Researcher: What is the target?

Modeller: A STAS/SEC14 domain-containing protein from Flavobacteriaceae, possibly just one domain of it. All structures and binding outcomes here are model predictions, not assay measurements.

Researcher: The target sequence is MEKVYSLNFGNLIFYENYVVSIVNEGVEFKKEENDVLLQIARKHFGNIPYGFISYRMYSYSVDPMVYKESSQEENIKAIAIVSSKEVNNLSFEIEKLFFSKELQHFEQLDEAVNWIKNILDSYRPKKAI

The starting nanobody, numbered sequentially rather than by an antibody scheme, is EVQLVESGGGVVQPGGSLRLSCAASGSISGADMLAWYRQAPGKQRELVALILGQRHTGSADSVKGRFTISRVNAKDTVYLQMNSLRPEDTALYYCYMYIRRGGKGSQYWGQGTLVTVSS

In silico complex, binder last:
Amino acid sequence: MEKVYSLNFGNLIFYENYVVSIVNEGVEFKKEENDVLLQIARKHFGNIPYGFISYRMYSYSVDPMVYKESSQEENIKAIAIVSSKEVNNLSFEIEKLFFSKELQHFEQLDEAVNWIKNILDSYRPKKAI
Amino acid sequence: EVQLVESGGGVVQPGGSLRLSCAASGSISGADMLAWYRQAPGKQRELVALILGQRHTGSADSVKGRFTISRVNAKDTVYLQMNSLRPEDTALYYCYMYIRRGGKGSQYWGQGTLVTVSS
């Protein structure tokens, strides 16, 4: 069952093993915002590997240091960005430099979700308990 | 320009149900987000429920399990089924659509429909 967290900087929608973030227009997304996001995600997912989807509907700025922080989260296995085609080629390439794990861009939410689920399947050992 | 027109509001007893409708004057099939917001007197507008893309729904904790958002693309209409209504659900309910066309996003708000839950 989906749960929405309405925060002063945006909405987080939590699903079984991924979270969708919609940041509000004009926000400066910095360490303080990322800390709240990560705290909620840790509480929600615990030790379960999960994916993060940035659904970029609105214009906002991101302090690139948040991506370095997010890379240190062991349970975040992939980040998907959902936006219109060709929206932020330079921004996307910069984000790839800061995020050491799987990072991919999609035009549609369903594509991102499918990609995330495929990545997460590869982190679940078939023979181990 | 797309217009959103809500209907279905009214006065209802606690525990009752209402179904809100939001008719769009244009296609909703490509919307990135469809949502219902509400604003009670003296409070900030709050998100009640949303659909991302075609089927990724979510609802606020305060209405989870009681309210269900849905869409019928063929009718260009968004619905909010509200069950087990409580006095604190009393508010003006707004329909919202965000849609990107050619990379540019447009937001549309309805005028609102009033829901009053009282004995």
């Amino acid at each position: 069952m989906e749960k929405v967290y309405s925060l002063n900087f945006g909405n987080l929608i939590f699903y079984e093993n991924y979270v969708v973030s919609i940041v509000n227009e004009g926000v400066e997304f910095k360490k303080e915002e990322n800390d709240v996001l990560l705290q909620i995600a840790r509480k929600h997912f615990g030790n379960i590997p999960y994916g993060f989807i940035s659904y970029r509907m609105y214009s906002y700025s991101v302090d690139p240091m948040v991506y370095k922080e997010s890379s240190q989260e062991e349970n975040i296995k992939a980040i998907a960005i959902v936006s219109s085609k060709e929206v932020n080629n330079l921004s996307f390439e910069i984000e790839k430099l800061f995020f050491s794990k799987e990072l991919q861009h999609f035009e549609q939410l369903d594509e991102a979700v499918n990609w995330i689920k495929n990545i997460l399947d590869s982190y679940r050992p078939k023979k181990a308990i | 320009e797309v217009q959103l027109v809500e209907s279905g509001g009214g006065v209802v007893q606690p525990g009752g149900s209402l179904r809100l409708s939001c008719a769009a004057s244009g296609s909703i099939s490509g919307a990135d987000m469809l949502a219902w917001y509400r604003q009670a007197p003296g409070k900030q507008r709050e998100l009640v429920a949303l659909i991302l893309g075609q089927r990724h729904t979510g609802s606020a904790d305060s209405v989870k399990g009681r309210f269900t958002i849905s869409r019928v693309n063929a009718k260009d209409t968004v619905y909010l089924q509200m069950n087990s209504l409580r006095p604190e659900d009393t508010a003006l309910y707004y329909c919202y659509m965000y849609i990107r066309r050619g990379g540019k996003g447009s937001q549309y708000w309805g005028q609102g429909t009033l829901v009053t839950v009282s004995s």

Where is the site?

Modeller: It spans the target's N-terminal strand, a hydrophobic patch including I13, V20, I22, Y55 and L109, and the loop carrying M57 and Y58.

Researcher: What happens with M33Q in CDR1 and G58T in CDR2?

Modeller: The mutant scores far below the start, with no reliable pose. Binder M33 originally packs against target M57, while binder G58 grazes target E2, V4 and I13. Lost hydrophobic contact or crowding could be responsible.

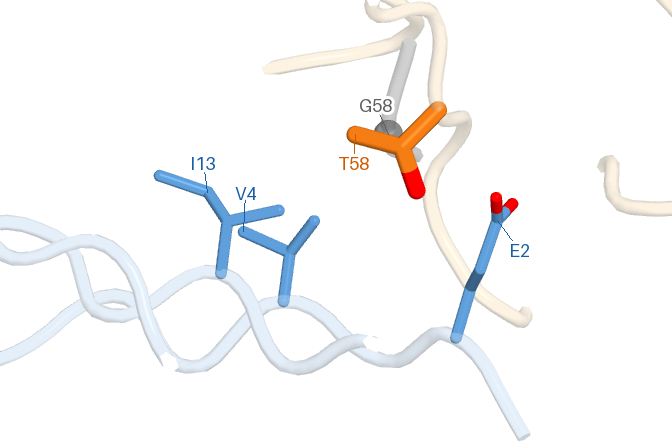
G58T beside target E2, V4 and I13, with old side chains gray, new ones orange and target residues blue. In every panel, a dashed line is a polar contact in that particular model; a bond that most other predictions lack is treated as absent in the text.

Researcher: And Y98Q in CDR3?

Modeller: It scores level with the start, which remains the running best. Like tyrosine, glutamine lies against target M57 and Y58 and hydrogen-bonds to the M57 backbone, so a ring seems unnecessary.

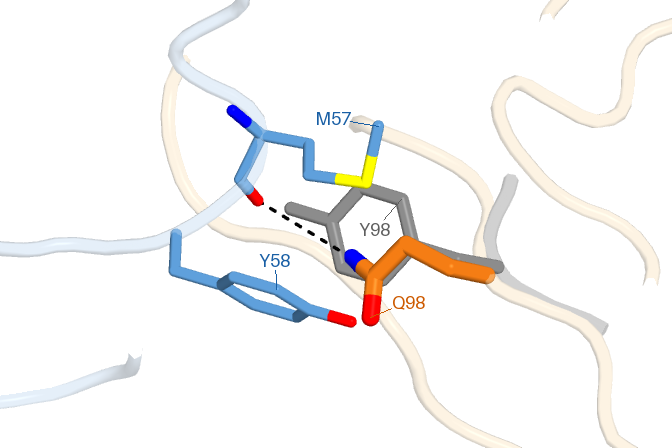
Y98Q with target M57 and Y58.

Researcher: How about M33E with H56L in CDR2?

Modeller: Predicted binding is much weaker. Glutamate still touches target M57, but puts a charge against a hydrophobic side chain. Leucine keeps histidine's packing on target Y15 and L109 while losing V113 and the hydrogen bond to D110. Either substitution could be costly.

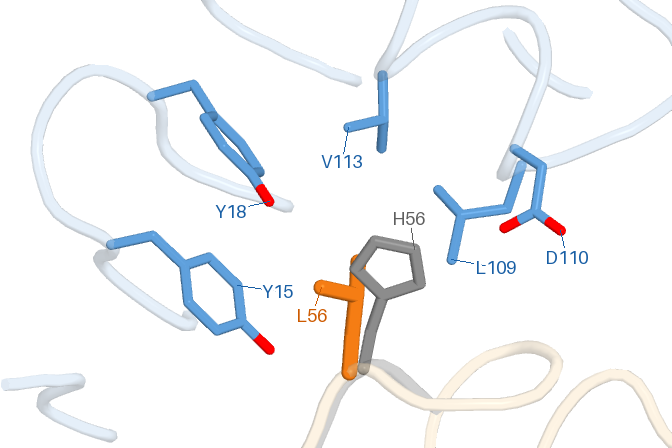
H56L with target Y15, Y18, L109, D110 and V113.

Researcher: Y98W and Q107L, both in CDR3?

Modeller: This mutant scores below the running best. Tryptophan still covers target M57 and Y58 but lacks the hydrogen bond to the backbone. Leucine gives up glutamine's contact with target Y58, perhaps leaving that ring less supported.

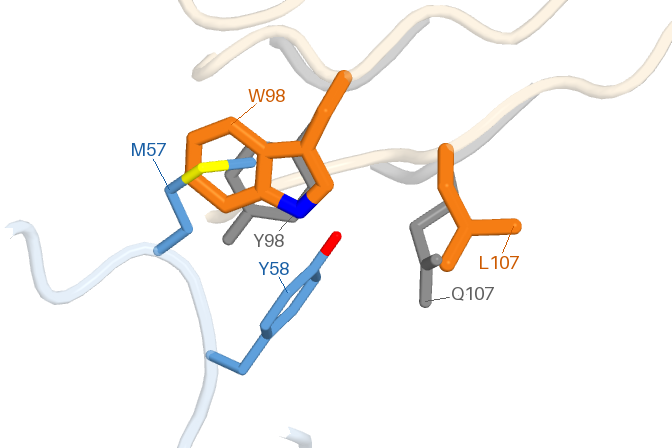
Y98W and Q107L with target M57 and Y58.

Researcher: What about L52H in CDR2?

Modeller: It is predicted to bind far more weakly, and its placement is uncertain. Leucine nestles among target V20, I22, Y55 and L109, a hydrophobic pocket that probably suits a polar ring poorly.

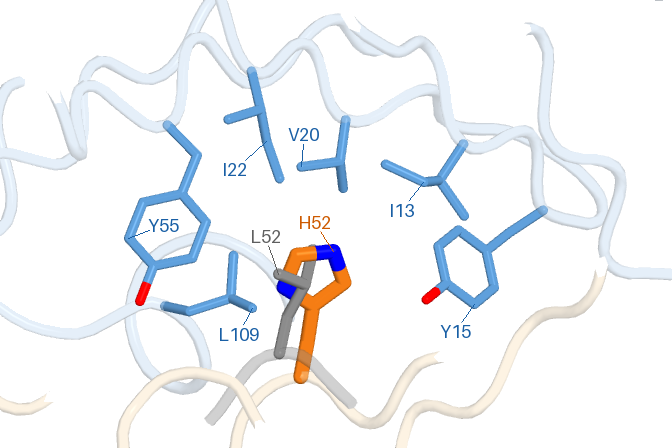
L52H among target I13, Y15, V20, I22, Y55 and L109.

Researcher: And L52Y with G103F in CDR3?

Modeller: The pair scores far below the running best, again without a dependable pose. Tyrosine may overfill leucine's pocket, or phenylalanine may disturb the loop where glycine only brushes target S84.

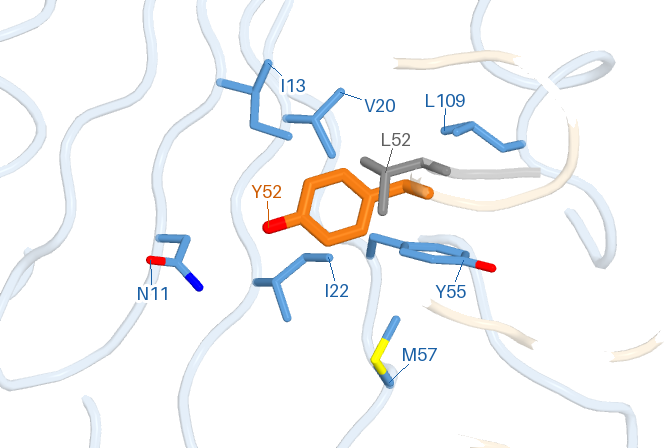
L52Y among target N11, I13, V20, I22, Y55, M57 and L109.

Researcher: What do Y98G and R100Y do in CDR3?

Modeller: They greatly weaken predicted binding, leaving no trustworthy pose. Glycine removes the side chain resting on target M57 and Y58 and may loosen the loop. Binder R100 only skims target S83 and S84, but its replacement could also matter.

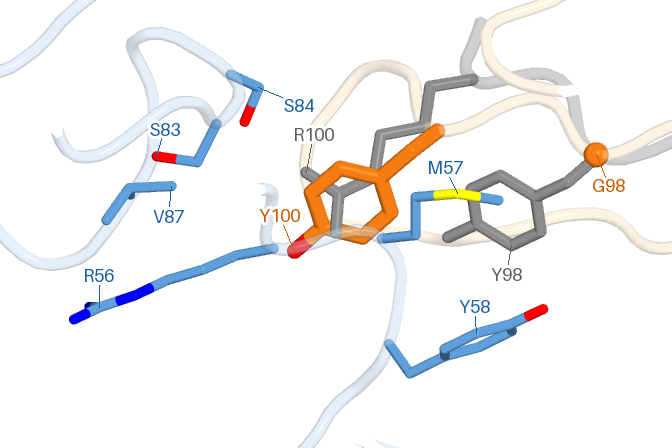
R100Y and Y98G near target R56, M57, Y58, S83, S84 and V87.

Researcher: R55L with G58N, in CDR2?

Modeller: That scores far below the running best. Neither residue at binder position 55 holds a lasting contact. Asparagine reaches further than glycine, packing against target V4 and I13 and hydrogen-bonding to the F14 backbone, but binder S59 loses its backbone bond to V4. The added bulk may displace the binder's strand.

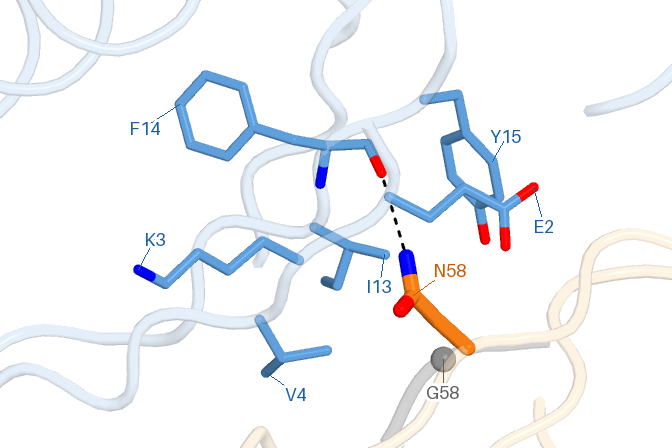
G58N with target E2, K3, V4, I13, F14 and Y15.

Researcher: How do Y98L and G103D fare?

Modeller: The mutant is predicted to bind more weakly. Leucine keeps the packing on target M57 and Y58 without tyrosine's hydrogen bond, and aspartate loses glycine's faint touch on target S84. Binder S59 also lets go of target V4. The cause cannot be pinned on one substitution.

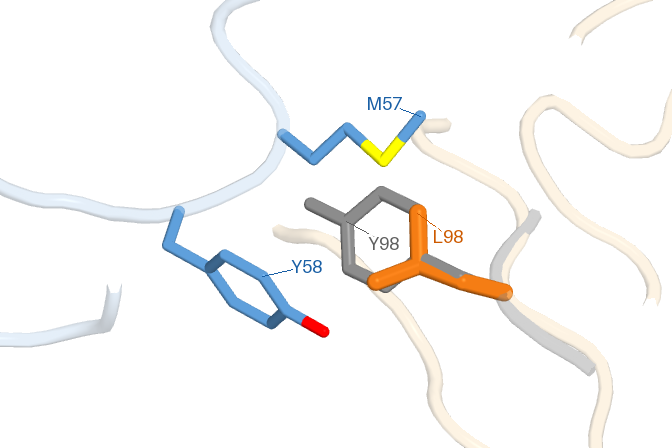
Y98L with target M57 and Y58.

Researcher: And Y98F alone?

Modeller: It scores about the same as the running best. Packing on target M57 and Y58 survives while the hydroxyl's bond to the M57 backbone disappears, suggesting that this bond contributes little.

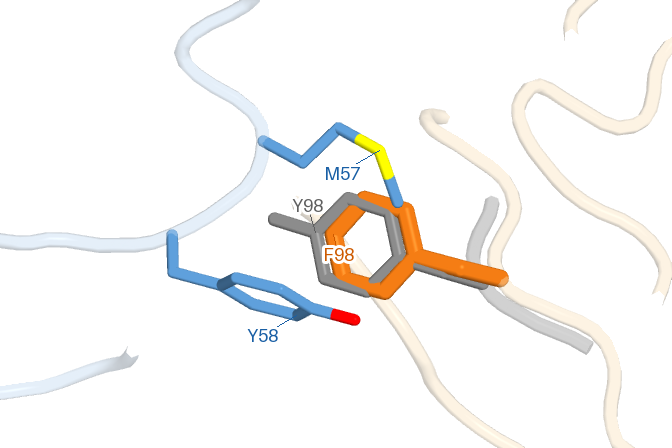
Y98F with target M57 and Y58.

Researcher: What about T57R and S59F in CDR2?

Modeller: This mutant is predicted to bind more tightly and becomes the running best. Arginine keeps the backbone bond to target Y15, though threonine's bond to target E2 goes. Binder F59 pairs its backbone with both E2 and V4, where serine paired only with V4. Extended strand pairing may explain the gain, as may a positive charge near E2, but neither substitution is tested alone.

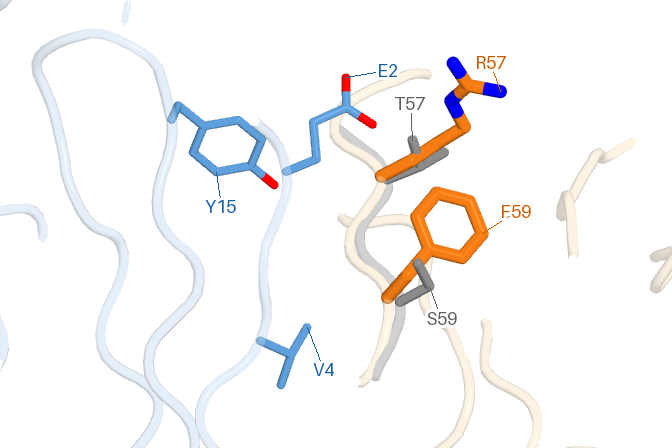
T57R and S59F with target E2, V4 and Y15.

Researcher: On that background, L52V with G102Y in CDR3?

Modeller: It scores far below the running best. The shorter valine keeps target I22, Y55 and L109 but misses V20, possibly underfilling the pocket. Tyrosine loses glycine's slight contact with target E86, and binder R100 drops a hydrogen bond that the running best makes to the target's E107 backbone.

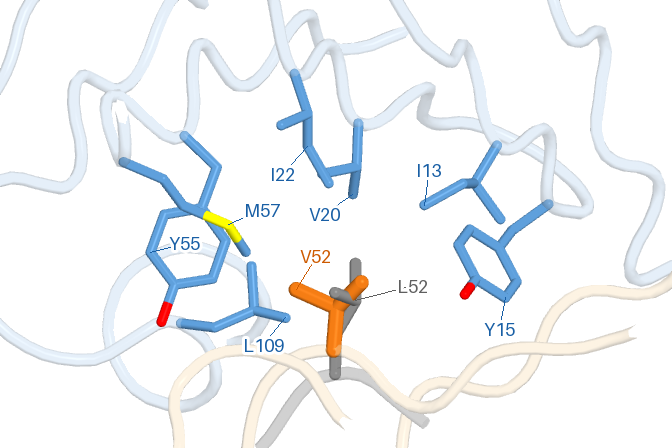
L52V among target I13, Y15, V20, I22, Y55, M57 and L109.

Researcher: F59H with R100E?

Modeller: Predicted binding weakens sharply. Histidine pairs with target V4 but no longer E2. Glutamate trades the bond to target E107 for a hydrogen bond to S84 and a salt bridge with K85, while binder D32 stops packing on target Y55. The new polar contacts apparently fail to compensate.

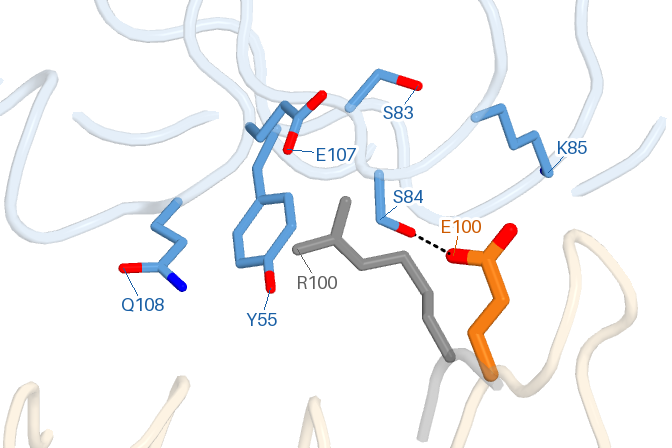
R100E with target Y55, S83, S84, K85, E107 and Q108.

Researcher: What does Y98V do?

Modeller: It scores above the running best and is carried forward. Valine packs on target M57 and Y58 without tyrosine's hydrogen bond. Binder D32 now touches M57, and binder G105 pairs with its backbone. A compact, branched side chain may let the loops settle closer, outweighing the lost contacts of binder H56 with target D110 and binder K64 with target M1.

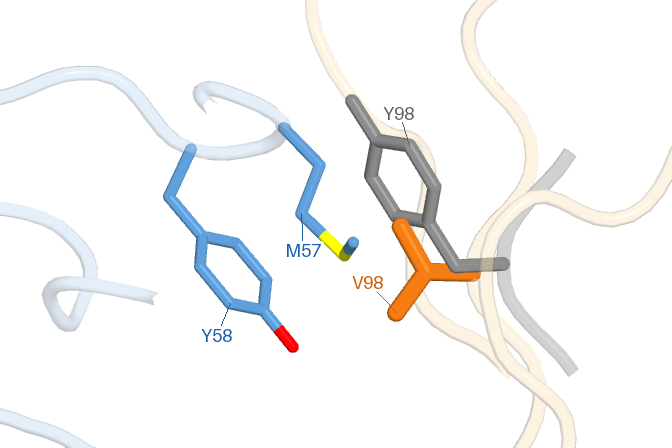
Y98V with target M57 and Y58.

Researcher: And L52T with F59R?

Modeller: The pair is predicted to bind more weakly than the running best. Of leucine's pocket partners, threonine retains only target Y55. Arginine preserves the backbone pairing with target E2 and V4 and adds a salt bridge to E2, so the emptier pocket is the likelier cause.

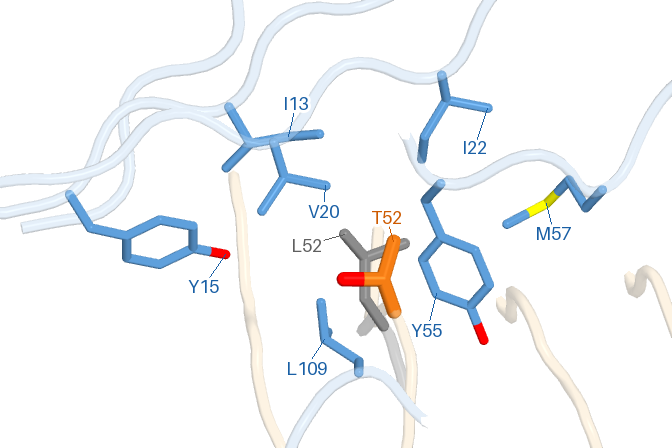
L52T among target I13, Y15, V20, I22, Y55, M57 and L109.

Researcher: How about Y96W and G103S in CDR3?

Modeller: That mutant scores far below the running best. Tryptophan loses tyrosine's hydrogen bond to target Y58 and scarcely reaches it. Glycine grazes target S84 and V87, serine only V87. The lost bond or reduced loop flexibility could be responsible, despite new hydrophobic contacts elsewhere.

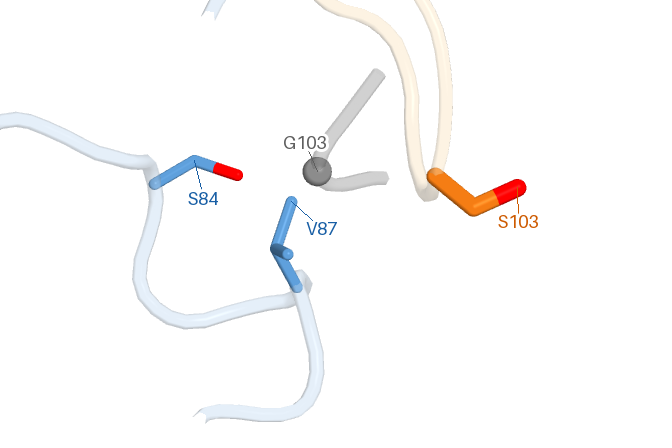
G103S with target S84 and V87.

Researcher: Which design is best overall?

Modeller: The one carrying T57R, S59F and Y98V. It scores far above the start, with a confidently predicted interface in which binder R55 and R57 form salt bridges with target D110 and E2, respectively.

Its sequence is EVQLVESGGGVVQPGGSLRLSCAASGSISGADMLAWYRQAPGKQRELVALILGQRHRGFADSVKGRFTISRVNAKDTVYLQMNSLRPEDTALYYCYMVIRRGGKGSQYWGQGTLVTVSS

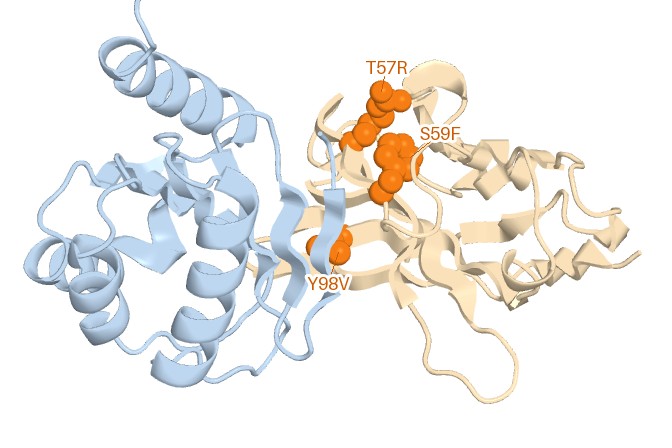
The final complex, with the target pale blue, the binder pale orange and side chains that differ from the start as orange spheres.

Researcher: So what does this target want from a binder?

Modeller: The predictions favor leucine at binder position 52, filling the pocket of target V20, I22, Y55 and L109. They also favor backbone pairing with the target's N-terminal strand, best seen with binder R57 and F59 together. Against target M57 and Y58, binder position 98 does best with compact valine and needs no side-chain hydrogen bond.

On less direct evidence, from paired substitutions, they favor keeping binder M33 for hydrophobic packing, H56 against target Y15 and L109, Y96 and Q107 beside target Y58, and R100 near target E107. They disfavor changing the size or polarity of binder L52, adding side chains at binder G58, G102 or G103, and gaining polar contacts at the expense of pocket filling or strand pairing.